The target is a YmaF family protein from Eubacteriales.

Target sequence: MYARNKQPDHDQRPHVHEYRNETSVDDRHRHRMEGITGPVVQVGNSHIHYLCGSTSFDDGHRHFYTDYTGPARYSRDDSHFHEYNGYVAHAGDPLHVHKYHDKTGPAIYSHFY

Starting nanobody, numbered sequentially along the chain: QVQLQESGGGLVQPGGSLRLSCAASGRTLGNYDASWFRQAPGKEREFVAVAFRIGGATFYADSVQGRFTVSRDDAKNTVYLQMNSLKPEDTAVYYCAINRRTRSGPQIYYWGQGTQVTVSA

In silico complex, binder last:
Amino acid sequence: MYARNKQPDHDQRPHVHEYRNETSVDDRHRHRMEGITGPVVQVGNSHIHYLCGSTSFDDGHRHFYTDYTGPARYSRDDSHFHEYNGYVAHAGDPLHVHKYHDKTGPAIYSHFY
Amino acid sequence: QVQLQESGGGLVQPGGSLRLSCAASGRTLGNYDASWFRQAPGKEREFVAVAFRIGGATFYADSVQGRFTVSRDDAKNTVYLQMNSLKPEDTAVYYCAINRRTRSGPQIYYWGQGTQVTVSA
Repeated sequence: MYARNKQPDHDQRPHVHEYRNETSVDDRHRHRMEGITGPVVQVGNSHIHYLCGSTSFDDGHRHFYTDYTGPARYSRDDSHFHEYNGYVAHAGDPLHVHKYHDKTGPAIYSHFY
Repeated sequence: QVQLQESGGGLVQPGGSLRLSCAASGRTLGNYDASWFRQAPGKEREFVAVAFRIGGATFYADSVQGRFTVSRDDAKNTVYLQMNSLKPEDTAVYYCAINRRTRSGPQIYYWGQGTQVTVSA
């Protein structure tokens, strides 16, 4: 059986994804992350997207984040999503971080991204 | 030891243009995502644009989409922000930043000192 990353990518049309998640609870609070990913970035035989933004304002601060997703994961109907995980940047008093791990929504197609 | 030096700020009328530059030293820019942030008086610092290190991809805040263009020249170790159709709301100190995601730890940002952009009639 061939690994998926040896096959041509299914969906090479321009698109983005919505994302929304809550971070881990750290320092007795959590934040929301939400937004729209960057456009398709071809990487080998797959594609990824970038996430970039600031969390919700909670406990008196926000955290910046910049990250990229894993490769596309396709469903039976050829729709796809991407998993992502990582840490936000340090912020708050005392300084701390939060983890996140979630999946995007489905592709949103547009040639303007 | 990394240092980022912004330049190109100044006073401009609404509808005008400015080009900001950010020269990096101490680290090779090609290993990092390069971003612009801005901070107006009394407001939180906000994201403006990023030039990702992979694939030539860029991403913009909604408030500047279509007006600003970020670019990078890794051979010159410099990132740029072309700002067109400037509005009074764009008045802020603009900061260059670089960062790189790590597998198991927080993202580390290195910040420049900032350059003032003032848009007024």

All structures and outcomes here are computed predictions, and none has been checked by experiment.

## Design 1: positions 52 and 104

The nanobody receives the replacements p.Phe52Ile in CDR2 and p.Ser104Met in CDR3, and predicted affinity is about unchanged. Phe52 lies against the target's Tyr50 and Thr66, while isoleucine keeps Tyr50 and trades Thr66 for Val41. Position 104 only grazes target Tyr87 with either side chain. The starting sequence remains the working design.

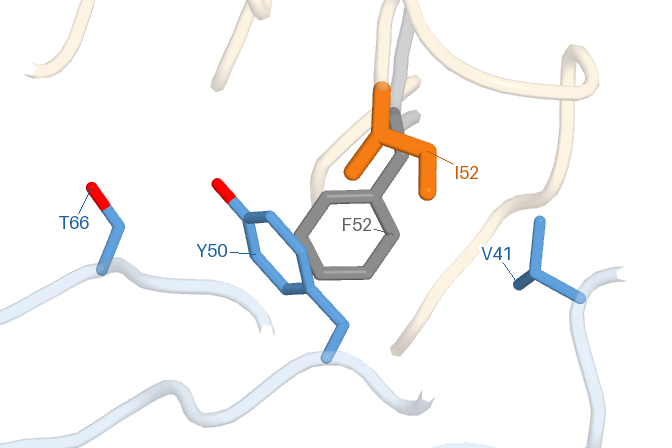
p.Phe52Ile near target Val41, Tyr50 and Thr66, with the old side chain gray, the new one orange and target residues blue. Each close-up shows one of several predicted models, with close polar atoms joined by dashes; only those that persist from model to model count as bonds in the text.

## Design 2: positions 31 and 109

With p.Asn31Asp in CDR1 and p.Tyr109Phe in CDR3, the design ranks about level and is not kept. Position 31 makes no lasting contact in either form. Phe109 still touches target Ala89 but gives up Phe64 and, lacking a hydroxyl, the hydrogen bond to Thr66. The binder's Asn99 and Gln107 form new hydrogen bonds to that threonine, which may compensate.

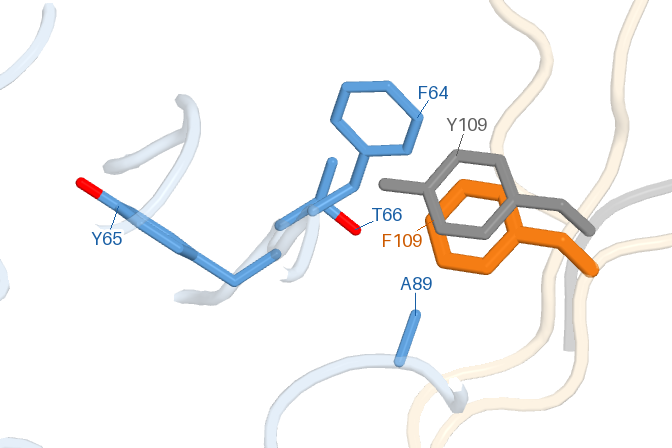
p.Tyr109Phe with target Phe64, Tyr65, Thr66 and Ala89.

## Design 3: position 99

The CDR3 replacement p.Asn99Ile is computed to be unfavorable. Asn99 has only a glancing contact with target Thr66, and with isoleucine the model cannot place the binder reliably, so the contacts offer no explanation. Asparagine stays.

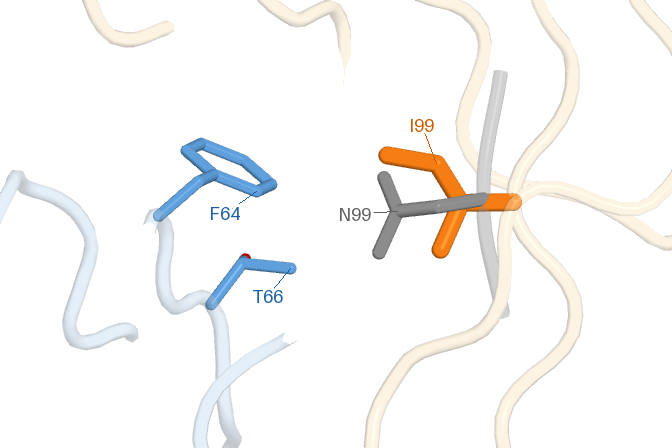
p.Asn99Ile with target Phe64 and Thr66.

## Design 4: positions 52 and 105

Pairing p.Phe52Leu with p.Gly105Met in CDR3 leaves predicted affinity much as it was. Leu52 keeps target Tyr50 and touches Tyr68 in place of Thr66, while Met105, like the glycine, just brushes Tyr87. Position 52 does not appear to need an aromatic ring. The working design is unchanged.

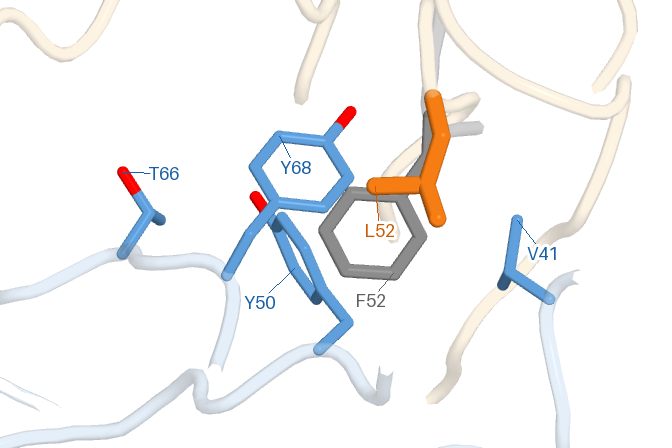
p.Phe52Leu among target Val41, Tyr50, Thr66 and Tyr68.

## Design 5: position 106

With p.Pro106Val in CDR3, the design ranks far higher. The proline rests on target His90 and Val97, whereas valine settles against the ring of Tyr87. CDR1 and CDR2 engage differently too: binder Asp33 reaches target Tyr68, and the backbones of Arg53 and Thr58 hydrogen-bond to target Tyr68 and Tyr50, respectively. Some contacts go, including the salt bridge from binder Glu44 to target Arg62.

Proline restricts the backbone, so valine may let the loop seat better while still offering a compact hydrophobic side chain. This becomes the working design.

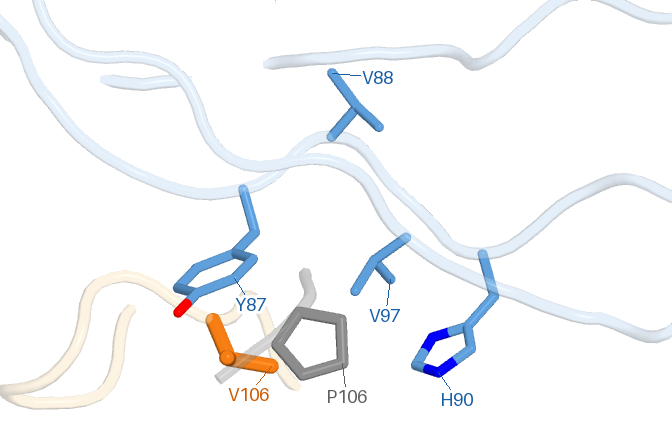
p.Pro106Val with target Tyr87, Val88, His90 and Val97.

## Design 6: positions 52 and 107

Combining p.Phe52Gly with p.Gln107Arg in CDR3 gives higher predicted affinity. Arg107 keeps the glutamine's hydrogen bond to the backbone of target Thr66, lies along that residue and adds a salt bridge to Asp67. Gly52 gives up the ring's contact with target Tyr50 and nearly all of that with Tyr68, but binder Val50 now meets Tyr50.

A positive charge beside an aspartate is a plausible gain, as is extra room under CDR2, though their shares cannot be separated. Both replacements join the working design.

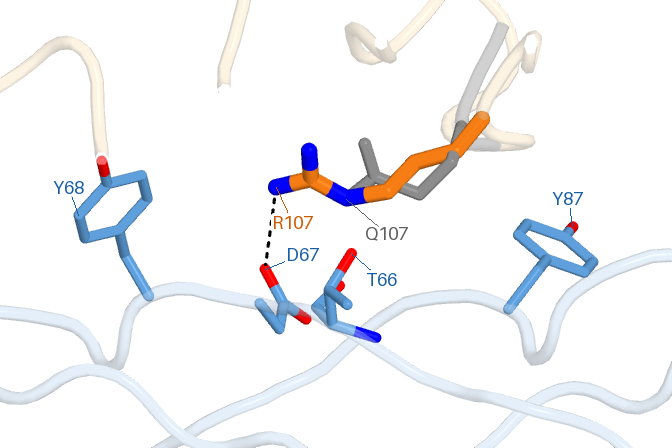
p.Gln107Arg with target Thr66, Asp67, Tyr68 and Tyr87.

## Design 7: positions 53 and 105

The design carrying p.Arg53Met in CDR2 and p.Gly105Val is less likely to bind, by the model. The backbone hydrogen bond from position 53 moves from target Tyr68 to Tyr50. Val105 presses against target Gly86 and Tyr87, where glycine only skimmed the tyrosine. A branched residue might strain this part of CDR3, but either replacement could be responsible, and both are dropped.

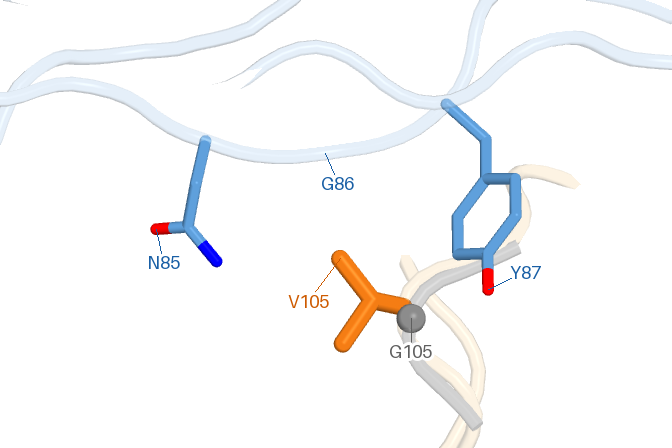
p.Gly105Val beside target Asn85, Gly86 and Tyr87.

## Design 8: positions 54 and 55

Together, p.Ile54Gly and p.Gly55Ile in CDR2 make predicted affinity far lower. Ile54 covers target Tyr68 and hydrogen-bonds to it through the backbone, and Gly55 lightly touches Val41. Afterward neither position holds a stable contact, and binder Arg53 loses its bond to Tyr68 too. Moving the isoleucine along by one residue probably both uncovers the tyrosine and disturbs a turn that suits glycine. The pair is discarded.

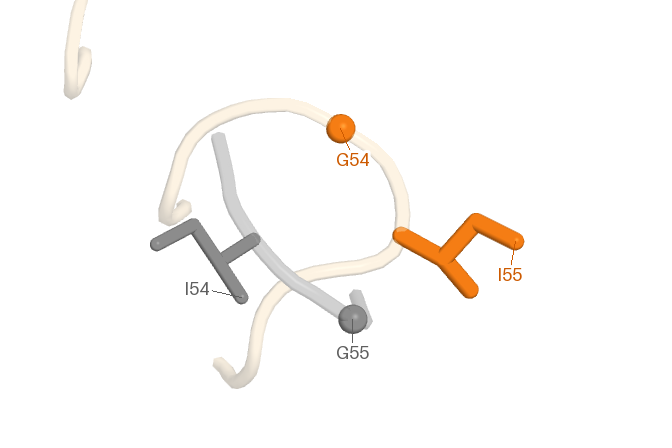
p.Ile54Gly and p.Gly55Ile, with the old binder laid onto the new pose and no target residue close enough to draw.

## Design 9: position 30

In CDR1, p.Gly30Ser is computed to be neutral. Neither residue makes a persistent contact with the target, so the added hydroxyl has no evident partner there. The working design keeps glycine.

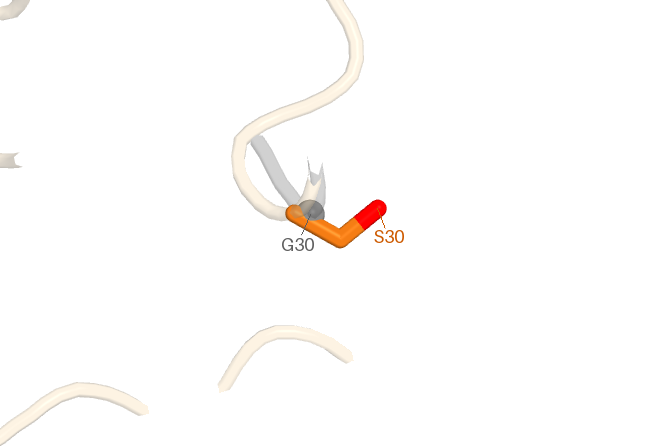
p.Gly30Ser, with no target residue close enough to draw.

## Design 10: positions 52 and 57

The CDR2 replacements p.Gly52Trp and p.Ala57Phe are computed to be strongly unfavorable. Trp52 reaches target Tyr50 and Cys52, and Phe57 extends the alanine's contact with Val41 to Pro39 and Tyr50. Meanwhile binder Val50 comes away from target Tyr50, Asp33 stops nestling against Tyr68, and Arg53 loses its backbone bond to Tyr68. The new rings seem to displace a better arrangement, and neither is kept.

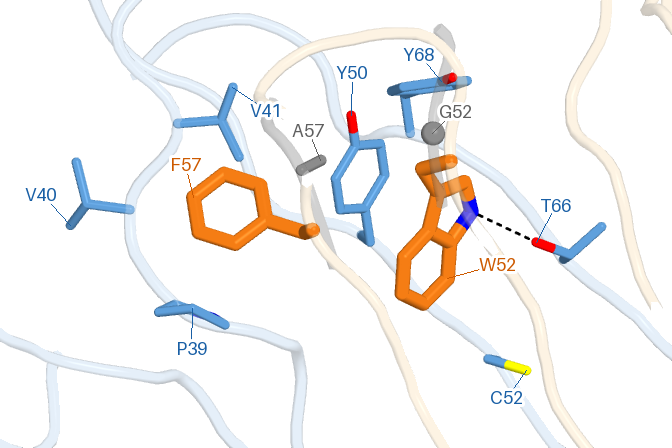
p.Gly52Trp and p.Ala57Phe with target Pro39, Val41, Tyr50, Cys52, Thr66 and Tyr68.

## Design 11: positions 52 and 99

When p.Gly52Trp comes with p.Asn99His, the design ranks far lower and is set aside. His99 is as marginal to target Thr66 as asparagine was. Trp52 again meets target Tyr50 and Cys52, and now hydrogen-bonds to Thr66, but the same contacts from binder Asp33, Val50 and Arg53 disappear. The repeated pattern suggests that tryptophan is too bulky here, although it is never tested alone.

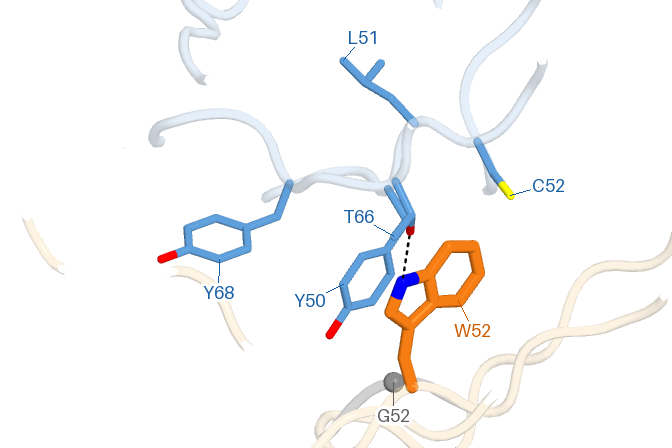
p.Gly52Trp with target Tyr50, Leu51, Cys52, Thr66 and Tyr68.

## Design 12: positions 54 and 104

Predicted affinity is much lower with p.Ile54Tyr and p.Ser104Met. Tyr54 still touches target Tyr68 and adds Ile48, but the isoleucine's backbone hydrogen bond to Tyr68 is gone. Met104 stays at the fringe of target Tyr87 and was tolerated in design 1, so suspicion falls on the tyrosine, whose ring may push the loop out of position. Neither replacement is retained.

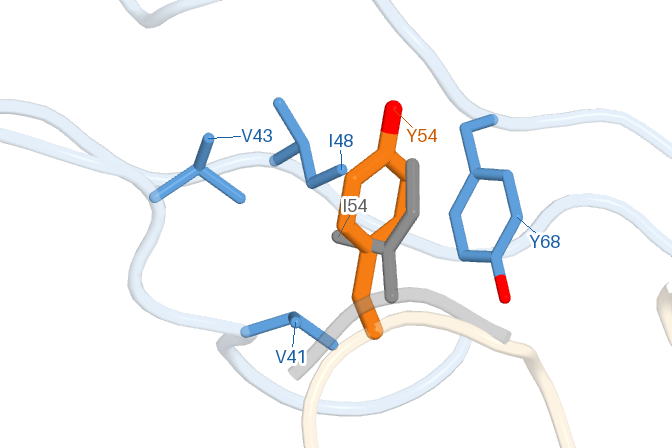
p.Ile54Tyr among target Val41, Val43, Ile48 and Tyr68.

## Design 13: position 53

On its own, p.Arg53Phe ranks about the same as the working design, which stays in place. The backbone bond to target Tyr68 is lost and Phe53 only grazes Tyr50, while binder Ile54 and Ala57 pick up target Ile48 and Tyr50, respectively. Neither that bond nor the arginine's charge looks essential by itself.

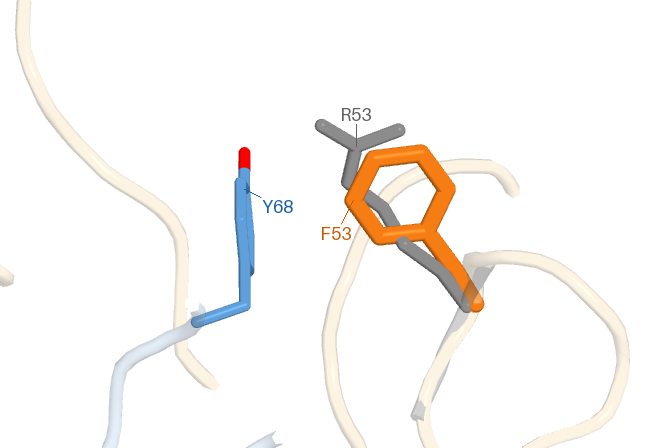
p.Arg53Phe near target Tyr68.

## Design 14: positions 33 and 107

With p.Asp33Leu in CDR1 and p.Arg107Phe, the nanobody is far less likely to bind, by the model. Leu33 touches target Thr66, Asp67 and Tyr68 but cannot make the aspartate's hydrogen bond to Tyr68. Phe107 lies on target Asp67, Gly86 and Tyr87, without the arginine's salt bridge or its bond to the Thr66 backbone. Crowding a carboxylate with nonpolar groups while removing polar partners is probably costly. Both replacements are dropped.

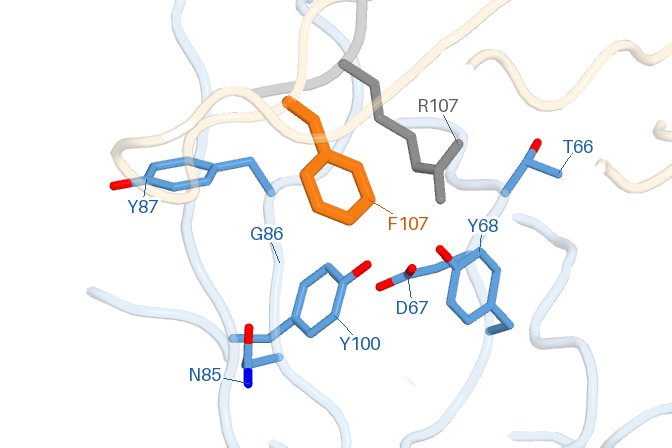
p.Arg107Phe with target Thr66, Asp67, Tyr68, Gly86 and Tyr87.

## Design 15: positions 59 and 109

The combination of p.Phe59Tyr in CDR2 and p.Tyr109Phe is computed to be favorable. Tyr59 keeps target Thr37, Tyr50 and Cys52 and lets go of Gly38. Phe109 holds on to target Ala89 and exchanges a hydrogen bond to Thr66 for close packing against it.

These small shifts do not clearly explain the gain. Phe109 was part of a neutral pair in design 2, but the background differed, so Tyr59 cannot simply take the credit. Both enter the working design.

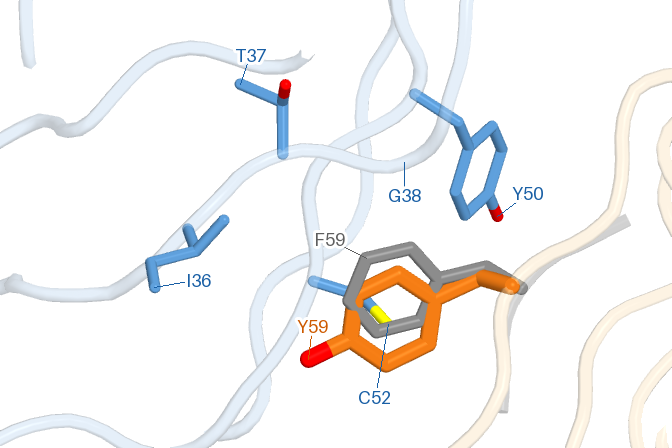
p.Phe59Tyr with target Ile36, Thr37, Gly38, Tyr50 and Cys52.

## Design 16: position 33

The single replacement p.Asp33Glu ranks far lower. Aspartate sits against target Tyr68 and hydrogen-bonds to it, whereas glutamate, longer by one methylene, does both with Tyr50 instead. Binder Val50 loses target Tyr50, Arg53 its bond to Tyr68, and framework Phe47 its contact with Phe64. Since the charge is the same, reach appears to matter, and Asp33 stays.

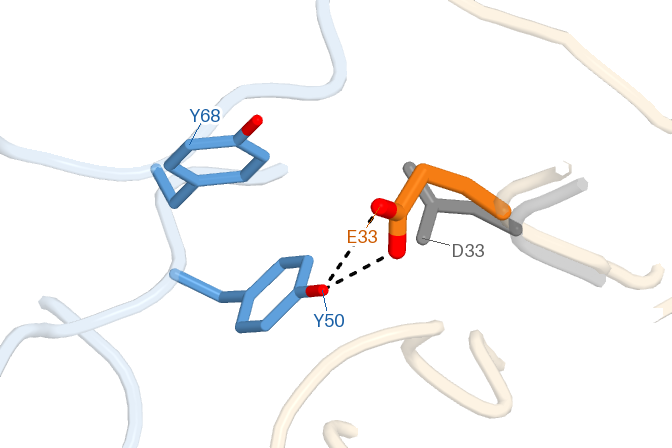
p.Asp33Glu with target Tyr50 and Tyr68.

## Design 17: positions 33 and 109

Introducing p.Asp33Thr and p.Phe109Tyr makes predicted affinity much lower. Thr33 has no stable contact with the target, and binder Ile54 also loses its backbone bond to target Tyr68. Tyr109 keeps target Ala89 and hydrogen-bonds to Thr66, including its backbone. Tyrosine served in earlier working designs, so the missing aspartate is the likelier main cause. Neither replacement is carried forward.

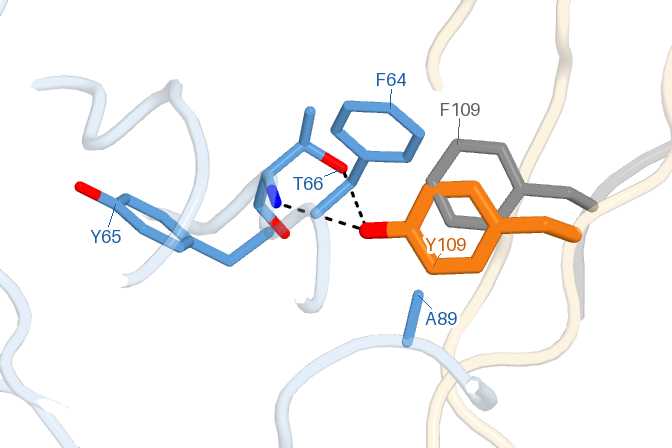
p.Phe109Tyr with target Phe64, Tyr65, Thr66 and Ala89.

## Design 18: position 106

The reversion p.Val106Pro is computed to be unfavorable. Proline touches target Tyr87 and Val97, as valine does in this background, and adds His90, but binder Phe109 loses target Ala89. Since proline can reach Tyr87 too, valine's advantage probably lies more in the loop shape it allows than in that contact. Valine is retained.

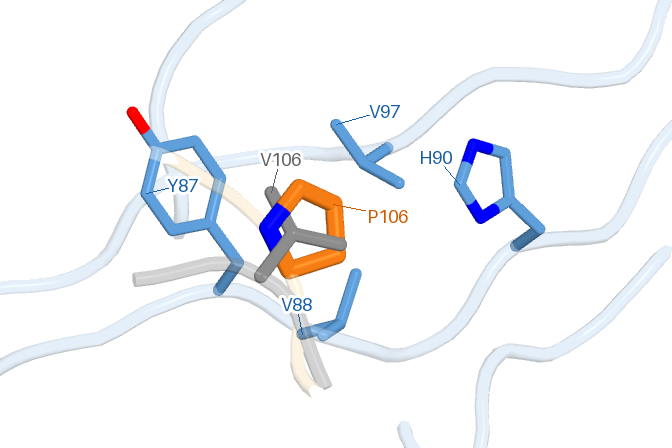
p.Val106Pro with target Tyr87, Val88, His90 and Val97.

## Design 19: positions 101 and 104

With p.Arg101Glu and p.Ser104Asn in CDR3, the design is much less likely to bind, by the model. Arg101 forms a salt bridge with target Asp67 and a hydrogen bond to the Asn85 backbone. Glutamate loses both and puts a negative charge beside Asp67, while position 104 remains peripheral to target Tyr87. Repulsion is the probable cause, and the working design stands.

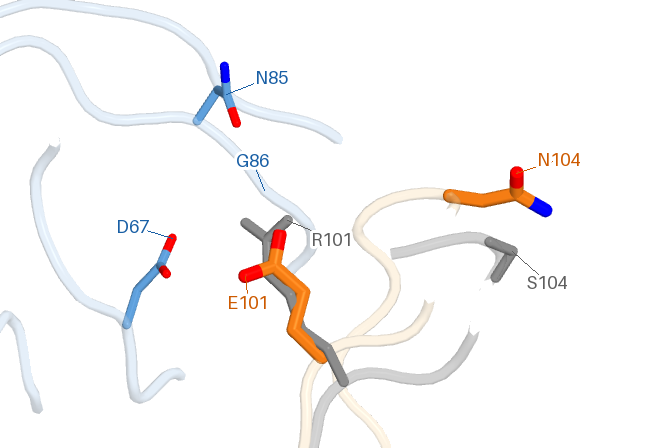
p.Arg101Glu and p.Ser104Asn near target Asp67, Asn85 and Gly86.

## What this target wants

The best design overall is design 15, which carries p.Phe52Gly, p.Phe59Tyr, p.Pro106Val, p.Gln107Arg and p.Tyr109Phe. It ranks far higher than the start, and its interface is predicted with confidence.

Final sequence: QVQLQESGGGLVQPGGSLRLSCAASGRTLGNYDASWFRQAPGKEREFVAVAGRIGGATYYADSVQGRFTVSRDDAKNTVYLQMNSLKPEDTAVYYCAINRRTRSGVRIFYWGQGTQVTVSA

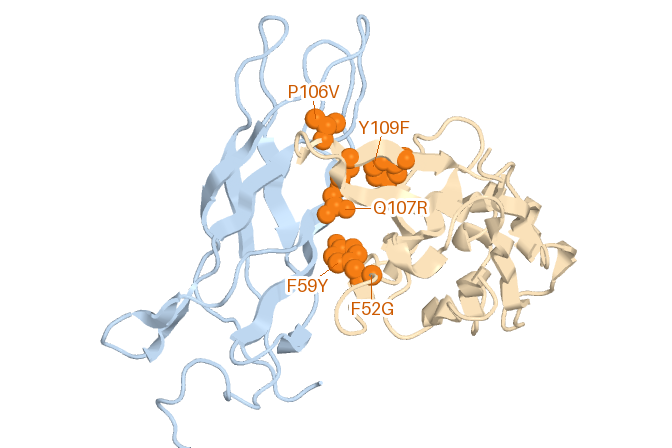
The final complex, with the target pale blue, the binder pale orange and side chains that differ from the start shown as orange spheres.

The predictions favor positive charge beside target Asp67, supplied by binder Arg101 and Arg107, which also hydrogen-bond to the target backbone. At target Tyr68, they favor the short carboxylate of binder Asp33 and the hydrophobic side chain and backbone bond of Ile54. Nearer target Tyr50, the preferred arrangement has binder Val50, a tyrosine at 59 and open space at 52.

In CDR3, valine is favored over proline at 106, facing target Tyr87 and Val97, and an aromatic ring at 109 covers Thr66 and Ala89. Binder framework residues Phe37, Arg45, Phe47 and Trp111 surround target Phe64, and Glu44 pairs with Arg62, though none of these was varied. Binder positions 30, 31 and 104 offer little contact to improve.

The predictions argue against even a conservative change at binder position 33, and against isoleucine at 99. On the evidence of paired replacements, they also disfavor tryptophan at 52, glycine or tyrosine at 54, and acidic or nonpolar substitutes for the arginines facing target Asp67. Larger side chains often touch more of this target yet rank lower, so preserving the polar pairings and loop shapes looks more valuable than adding surface.